# Mutating a nanobody against barstar

The target is barstar, the ribonuclease (barnase) inhibitor, from Auraticoccus.

Target sequence: MSDPASLLEGTDRAAVVRALGAPQEVAEELALVGWTVAWLPPVTDLDAFYAALGEVLGRRHLGANLDALWDVLGDLTAPTVLLWPGWDELAVADPRGTARLLRVLEQRAADPGLAPVATVLL

Starting nanobody, numbered sequentially along the chain: QVQLQESGGGLVQAGGSLRLSCAASGSTLSNHVVGWYRQAPGKEREQVAGITGFNRTKYADSVKGRFTISRDNDTVYLQMNSLKPEDTAVYYCAAIEFNIGPVVPRRRYWGQGTQVTVSS

The two are predicted to dock like this:
Amino acid sequence: MSDPASLLEGTDRAAVVRALGAPQEVAEELALVGWTVAWLPPVTDLDAFYAALGEVLGRRHLGANLDALWDVLGDLTAPTVLLWPGWDELAVADPRGTARLLRVLEQRAADPGLAPVATVLL
Amino acid sequence: QVQLQESGGGLVQAGGSLRLSCAASGSTLSNHVVGWYRQAPGKEREQVAGITGFNRTKYADSVKGRFTISRDNDTVYLQMNSLKPEDTAVYYCAAIEFNIGPVVPRRRYWGQGTQVTVSS
């Protein structure tokens, strides 16, 4: 099983990484290190992605757009990892929409001024 | 309702050993990520060791090679060898359950703590 080595060393650095492994096992390893794990389901369209994200993050009025994504990720105050098994189902269904989402997640992960927000694509 | 119970603390001379136990009353600890934490007076609580439901482990650098975390289905143990006065603290176990599925992550459940005192 491939591990995202930097995310398993601590919670002070974030990245968007691809990994292999059973989602339960990956979630437990990330939690062991101290990450708050936000476990996303597979989805096949952007509206479903934003609905799932809102539910997992406790944001019932999350808009389905990249500005809302940026804002909700900016509001997180604890080191958080988005664990996304089956991310490729959206990538197949909407390649451009997925690419835009991933760029925002990468930009958020690179921001040293905010609580770390990482993403693990399974 | 899951409640955690620590046991095995006490007074021991430097160089000695203790074995701590953490059990959940009314449930098992399978599918839990369990950690041992400690807090000395005037210091912040720190993680000493942790173990997943799949037996992956992590240790603080200060205890590597001296402490061993292990588990059976119902109980998580911390074997503490070569104890030093600096290990004196209240030790807590804490657990997160992951067998409920993908929902908002739950907060850690904490035990009441057990005192470990290492005399020189």

All structures and binding outcomes here are computed predictions, not measurements.

Step 1. Pro102Gly and Val104Ser alter the binder's CDR3 loop, where proline grazes target Trp39 and valine rests on target Val56. The pair is predicted to be helpful and becomes the reference. Gly102 and Ser104 form backbone-to-backbone hydrogen bonds with target Trp39 and Val37, respectively, and binder Ile100 and Val103 gain contacts. A more pliable loop probably aligns better with this target strand.

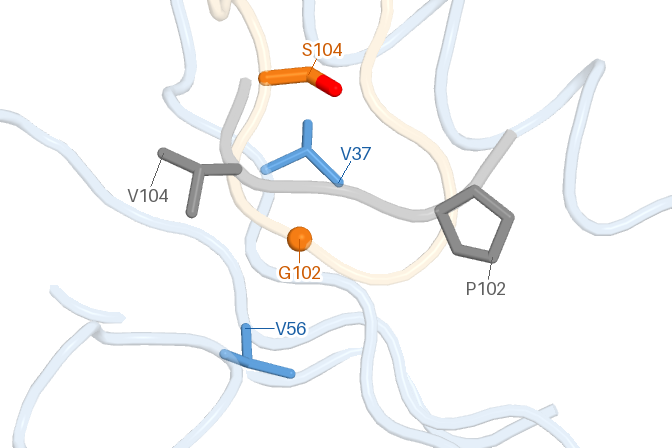
Val104Ser and Pro102Gly near target Val37 and Val56, with the old binder overlaid on the new pose, old side chains gray, new ones orange and target residues blue. The close-ups each come from a single predicted structure, whose polar contacts are dashed; the text follows the consensus of the predictions, so the two can differ.

Step 2. Phe54Tyr modifies a CDR2 ring lying against target Gln24, Glu25 and Glu28, while Gly102Asp replaces the glycine bonded to target Trp39. The result is a predicted loss. Tyr54 hydrogen-bonds to target Glu25 and Glu29, but both backbone bonds from step 1 disappear, which may outweigh that addition.

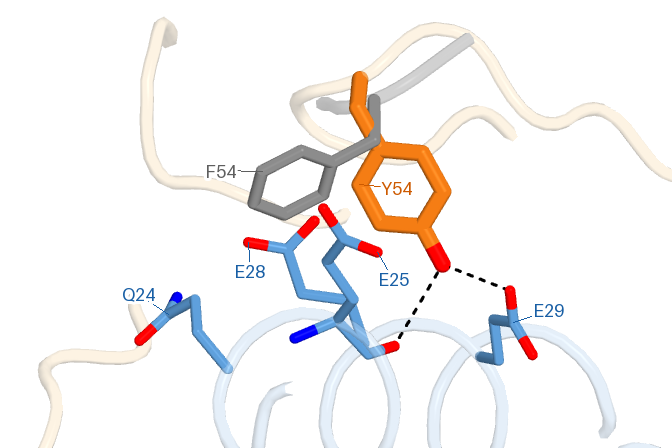
Phe54Tyr beside target Gln24, Glu25, Glu28 and Glu29.

Step 3. Phe54Leu removes the same ring, and Arg56Asp replaces the salt-bridge partner of target Glu29. The variant is predicted to bind far more weakly. No reliable complex emerges, but an aspartate would plausibly be repelled by this acidic helix.

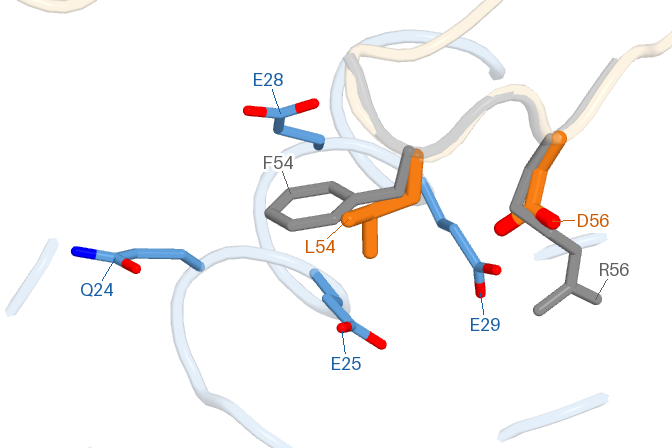
Phe54Leu and Arg56Asp overlaid on the reference pose, near target Gln24, Glu25, Glu28 and Glu29.

Step 4. Val33Met lengthens a CDR1 residue touching target Glu28 and Leu32, Phe54Arg replaces the helix-facing ring, and Gly102Ile enlarges the partner of target Trp39. Together they are predicted to be severely damaging. The binder cannot be placed with confidence, so crowding is only a possible cause.

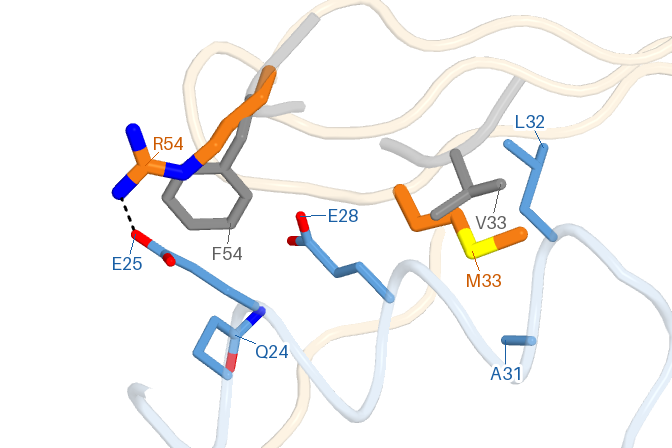
Phe54Arg and Val33Met with target Gln24, Glu25, Glu28 and Leu32.

Step 5. Asn31Leu, Thr52Ser and Phe98Lys change residues around target Glu28. Asparagine only brushes it, while threonine also meets target Leu32 and phenylalanine covers target Ala27 and Ala31. A large predicted loss follows. Reduced nonpolar contact may contribute, though there is no dependable pose to show it.

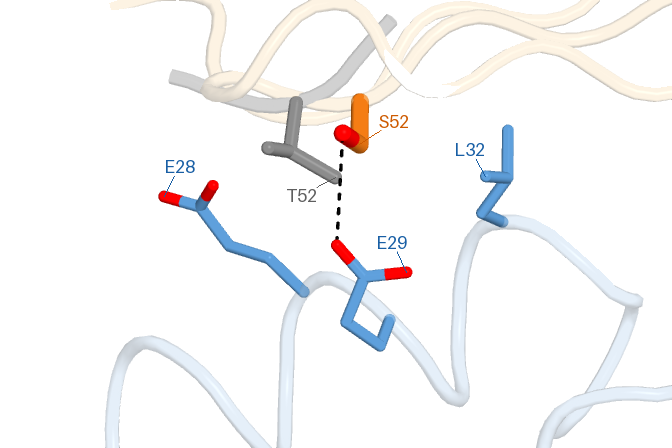
Thr52Ser beside target Glu28, Glu29 and Leu32.

Step 6. Gly53Val, Lys58Asn and Ile100Val replace a glycine whose backbone bonds to target Glu28, a lysine lying across target Leu32 and Val33, and an isoleucine against target Trp39. They are expected to reduce affinity. All three replacements make only glancing contact, and new interactions elsewhere apparently fail to compensate.

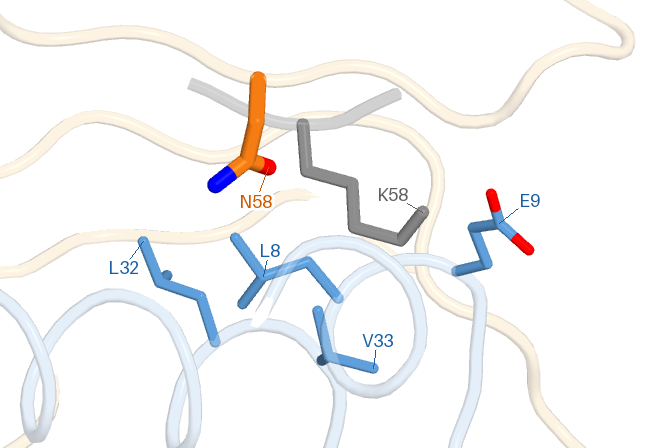
Lys58Asn with target Leu8, Glu9, Leu32 and Val33.

Step 7. Gly53Tyr puts a ring on the glycine bonded to target Glu28, and Thr57Leu changes a residue that skims target Leu32. This is predicted to be very harmful. The binding geometry is uncertain, but position 53 may lack room for tyrosine.

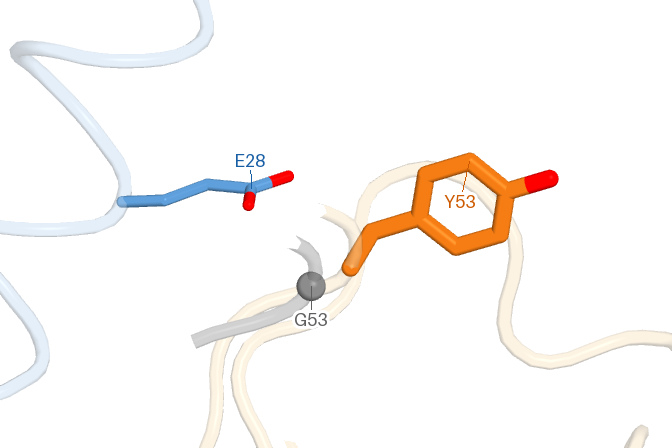
Gly53Tyr beside target Glu28.

Step 8. Phe54Leu takes the ring off the target helix, now with Gly101Ala at a residue lightly touching target Trp39 and Val56. Predicted binding is much weaker, with no trustworthy pose. Binder Arg56 is retained here, so either the missing ring or a less flexible CDR3 could be responsible.

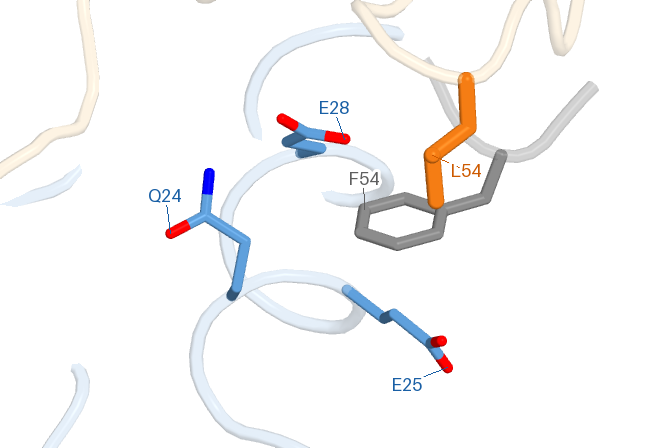
Phe54Leu with target Gln24, Glu25 and Glu28.

Step 9. His32Tyr changes a CDR1 residue without steady target contact, and Ile100Tyr replaces the isoleucine against target Trp39. A predicted gain makes this the reference. Tyr100 keeps the Trp39 contact, reaches target Gln24 and hydrogen-bonds to target Glu28, while Tyr32 stays unengaged. A ring with a polar tip seems to suit position 100, although the mutations are not tested separately.

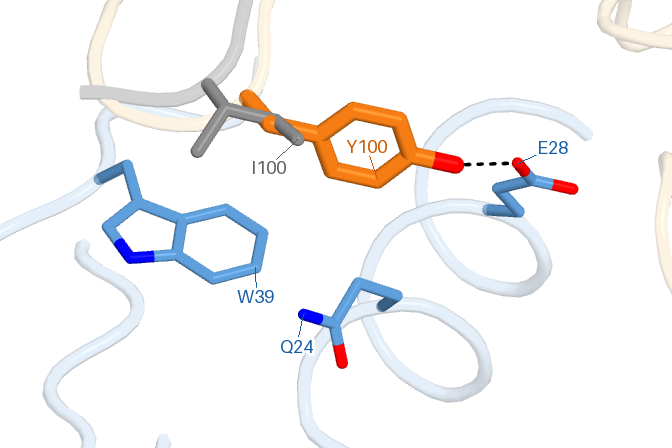
Ile100Tyr among target Gln24, Glu28 and Trp39.

Step 10. Phe98Ala trims the ring covering target Ala27, Glu28 and Ala31. Gly101Glu and Pro105Arg alter faint contacts, the first with target Trp39 and Val56, the second with target Trp35 and Thr36. The combination is predicted to be harmful. The Ala98 backbone bonds to target Gln24 and Trp39, but neither new charge finds a steady partner. The pose shifts and sheds helix contacts, which may explain the loss.

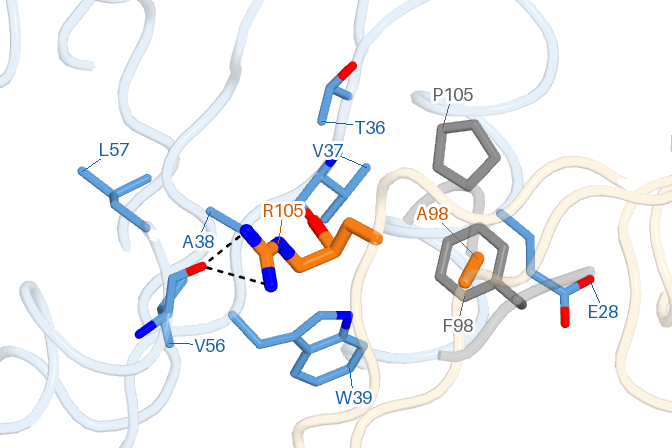
Phe98Ala and Pro105Arg with target Glu28, Thr36, Trp39 and Val56.

Step 11. Asn99Arg replaces a residue with no lasting contact, and Pro105Arg the proline skimming target Trp35 and Thr36. This variant is predicted to bind more weakly. Arg105 hydrogen-bonds to Thr36 and Arg99 grazes target Trp39, but binder Gln47, Thr52 and Tyr100 lose helix contacts, apparently a poor exchange.

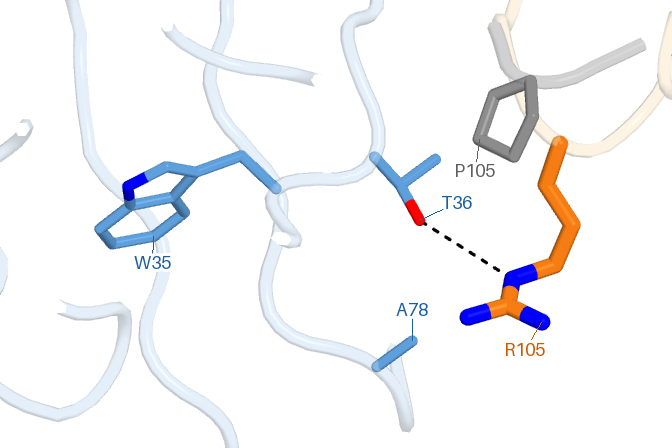
Pro105Arg near target Trp35, Thr36 and Ala78.

Step 12. Gly53Leu, Arg56His and Ser104Ile replace the polar-bonding partners of target Glu28, Glu29 and Val37, respectively. Affinity is expected to fall sharply. No convincing pose results, leaving bulk at position 53 and a lost salt bridge among the possible causes.

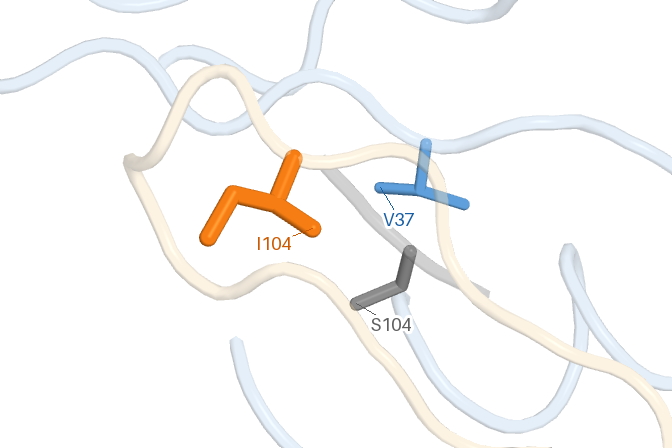
Ser104Ile overlaid on the reference pose beside target Val37.

Step 13. Thr52Ser removes a methyl group from a residue touching target Glu28, Glu29 and Leu32, while Gly53Val adds branching where the backbone bonds to Glu28. The predicted loss is large and the pose unresolved. Both mutations could disturb the close fit of CDR2 against the helix.

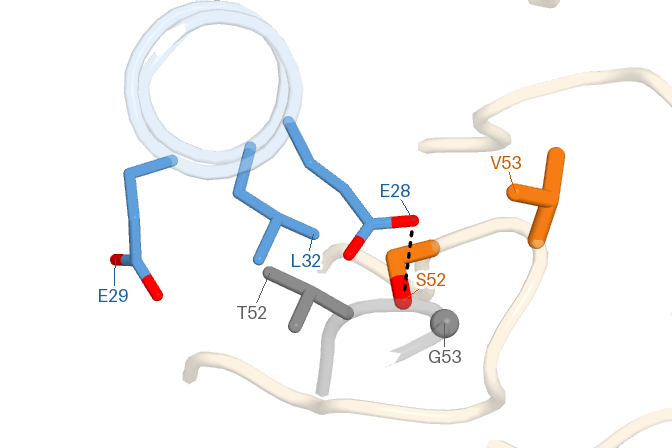
Thr52Ser and Gly53Val with target Glu28, Glu29 and Leu32.

Step 14. Phe54Trp enlarges the ring on target Gln24, Glu25 and Glu28, and Arg56Asn removes the charge paired with target Glu29. The pair is predicted to be tolerated, with no clear gain, so the reference stands. Trp54 contacts target Ala22 and Glu25, while Asn56 hydrogen-bonds to Glu25 and touches Glu29, perhaps making up for the salt bridge.

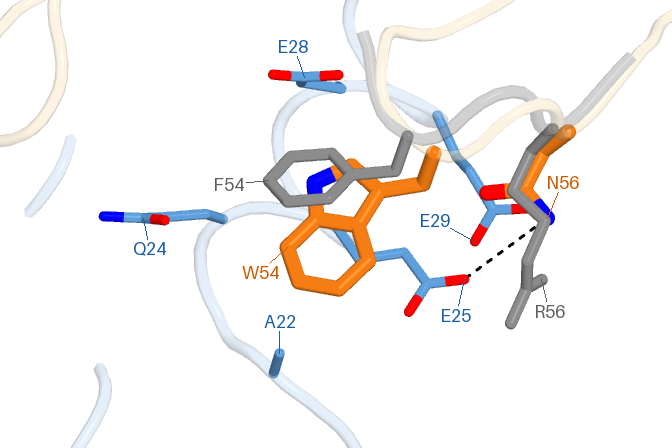
Phe54Trp and Arg56Asn with target Ala22, Glu25 and Glu29.

Step 15. Gly102Val replaces the glycine bonded to target Trp39, and Val103Ile extends a side chain against target Ala38 and Val56. They are predicted to be highly damaging. Ile103 reaches further, to target Thr36 and Leu57, but Val102 loses the backbone bond and binder Tyr100 loses its bond to target Glu28. The loop may need a conformation that glycine adopts most easily.

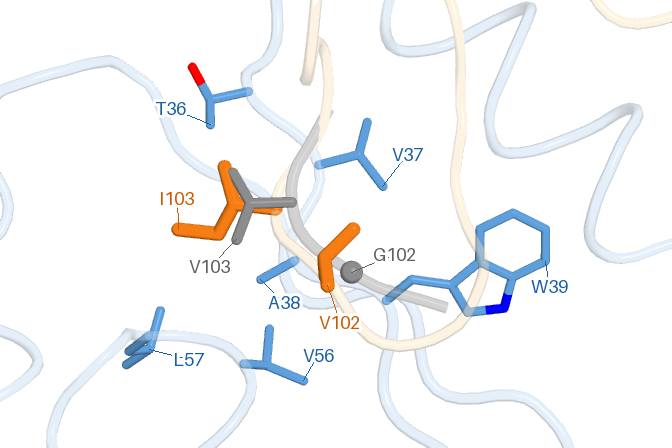
Val103Ile and Gly102Val with target Thr36, Ala38, Trp39, Val56 and Leu57.

Step 16. Gly53Ser changes the glycine bonded to target Glu28, Phe98Ala removes the ring over target Ala27, Glu28 and Ala31, and Arg106Ser shortens a residue with no steady partner. The set is expected to enhance affinity and becomes the reference. Ser53 keeps the backbone bond to Glu28 and adds one from its hydroxyl. The Ala98 backbone bonds to target Trp39, and Ser106 bonds to the backbone of target Val37 through both main chain and side chain. Smaller residues may let CDR3 settle along the strand, but no single mutation can be credited.

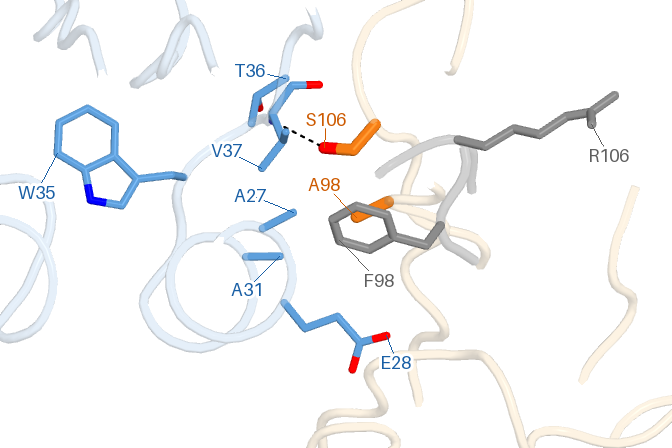
Phe98Ala and Arg106Ser with target Ala27, Glu28, Ala31 and Val37.

Step 17. Asn99Arg and Pro105Arg return, now replacing an asparagine whose backbone bonds to target Trp39 and a proline brushing target Thr36, Val37, Ala38 and Val56. They are predicted to be harmless but bring no gain and are not kept. Arg99 meets target Gln24, while Arg105 lies against target Ala38, Val56 and Leu57 and bonds to the Val56 backbone. The contrast with step 11 suggests that their effect depends on the surrounding loop.

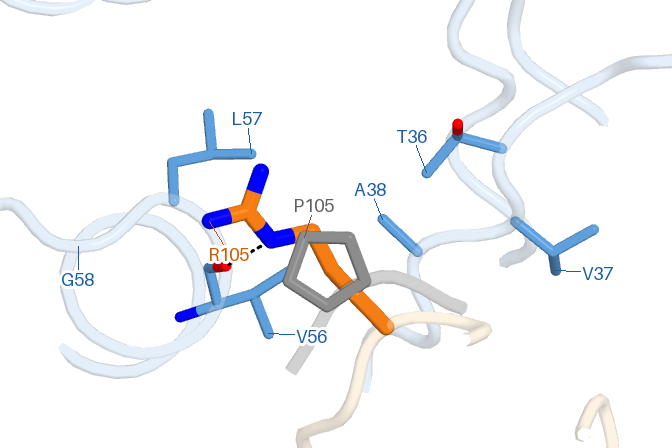
Pro105Arg near target Ala38, Val56 and Leu57.

Step 18. Phe54Trp enlarges the ring now touching target Glu25, Glu28 and Glu29, and Ala98Gly strips the methyl group from a residue bonded to target Trp39. A large loss is predicted. Trp54 misses Glu28, Gly98 has no steady contact, and binder Tyr100 loses its backbone bond to target Gln24. Glycine may loosen the loop, since Trp54 is tolerated in step 14, though in a different setting.

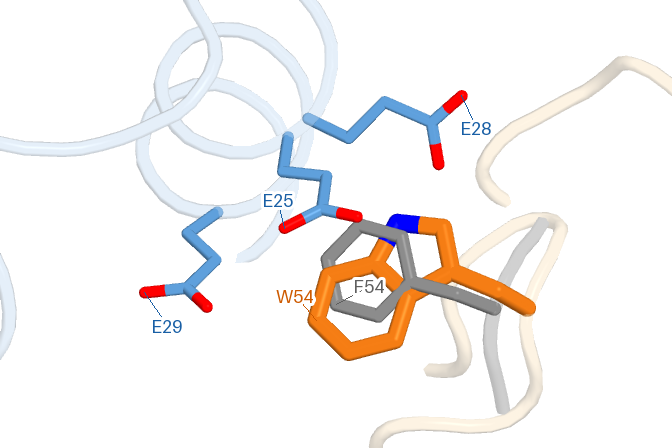
Phe54Trp beside target Glu25, Glu28 and Glu29.

The best design is that of step 16, which is predicted to bind far more tightly than the start. It carries His32Tyr, Gly53Ser, Phe98Ala, Ile100Tyr, Pro102Gly, Val104Ser and Arg106Ser.

Final sequence: QVQLQESGGGLVQAGGSLRLSCAASGSTLSNYVVGWYRQAPGKEREQVAGITSFNRTKYADSVKGRFTISRDNDTVYLQMNSLKPEDTAVYYCAAIEANYGGVSPSRRYWGQGTQVTVSS

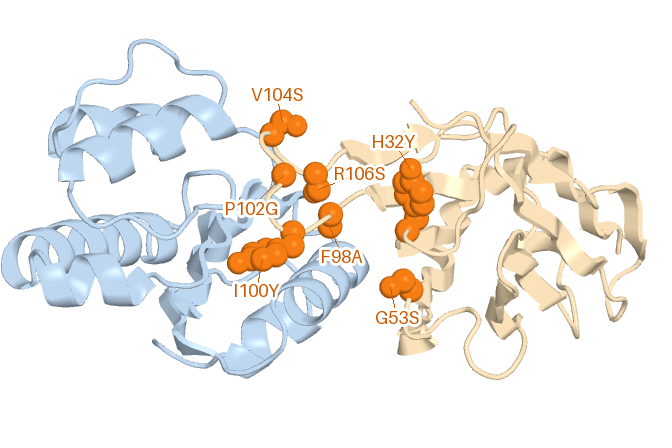
The final complex, with the target pale blue, the binder pale orange and side chains that differ from the start as orange spheres.

The predictions favor a binder that holds both the target's acidic helix and its neighboring strand. On the helix, binder Val33, Thr52 and Lys58 supply nonpolar surface around target Leu32. Position 53 is best kept small, with serine bonding to target Glu28. Position 54 favors an aromatic ring, most dependably phenylalanine, and position 56 a positive charge or hydrogen-bond donor near target Glu29.

Along the strand, the predictions favor backbone hydrogen bonds, from binder Ala98 and Asn99 to target Trp39 and from binder Ser106 to target Val37. The binder's Tyr100 ring rests against target Pro23, Trp39 and Pro85, and its Gly102 and Ser104 keep the loop free of bulk. Changes to avoid, each seen only alongside other mutations, are branched or large residues at 53, serine at 52, nonaromatic residues at 54, an acid at 56, glycine at 98 and replacement of Gly102.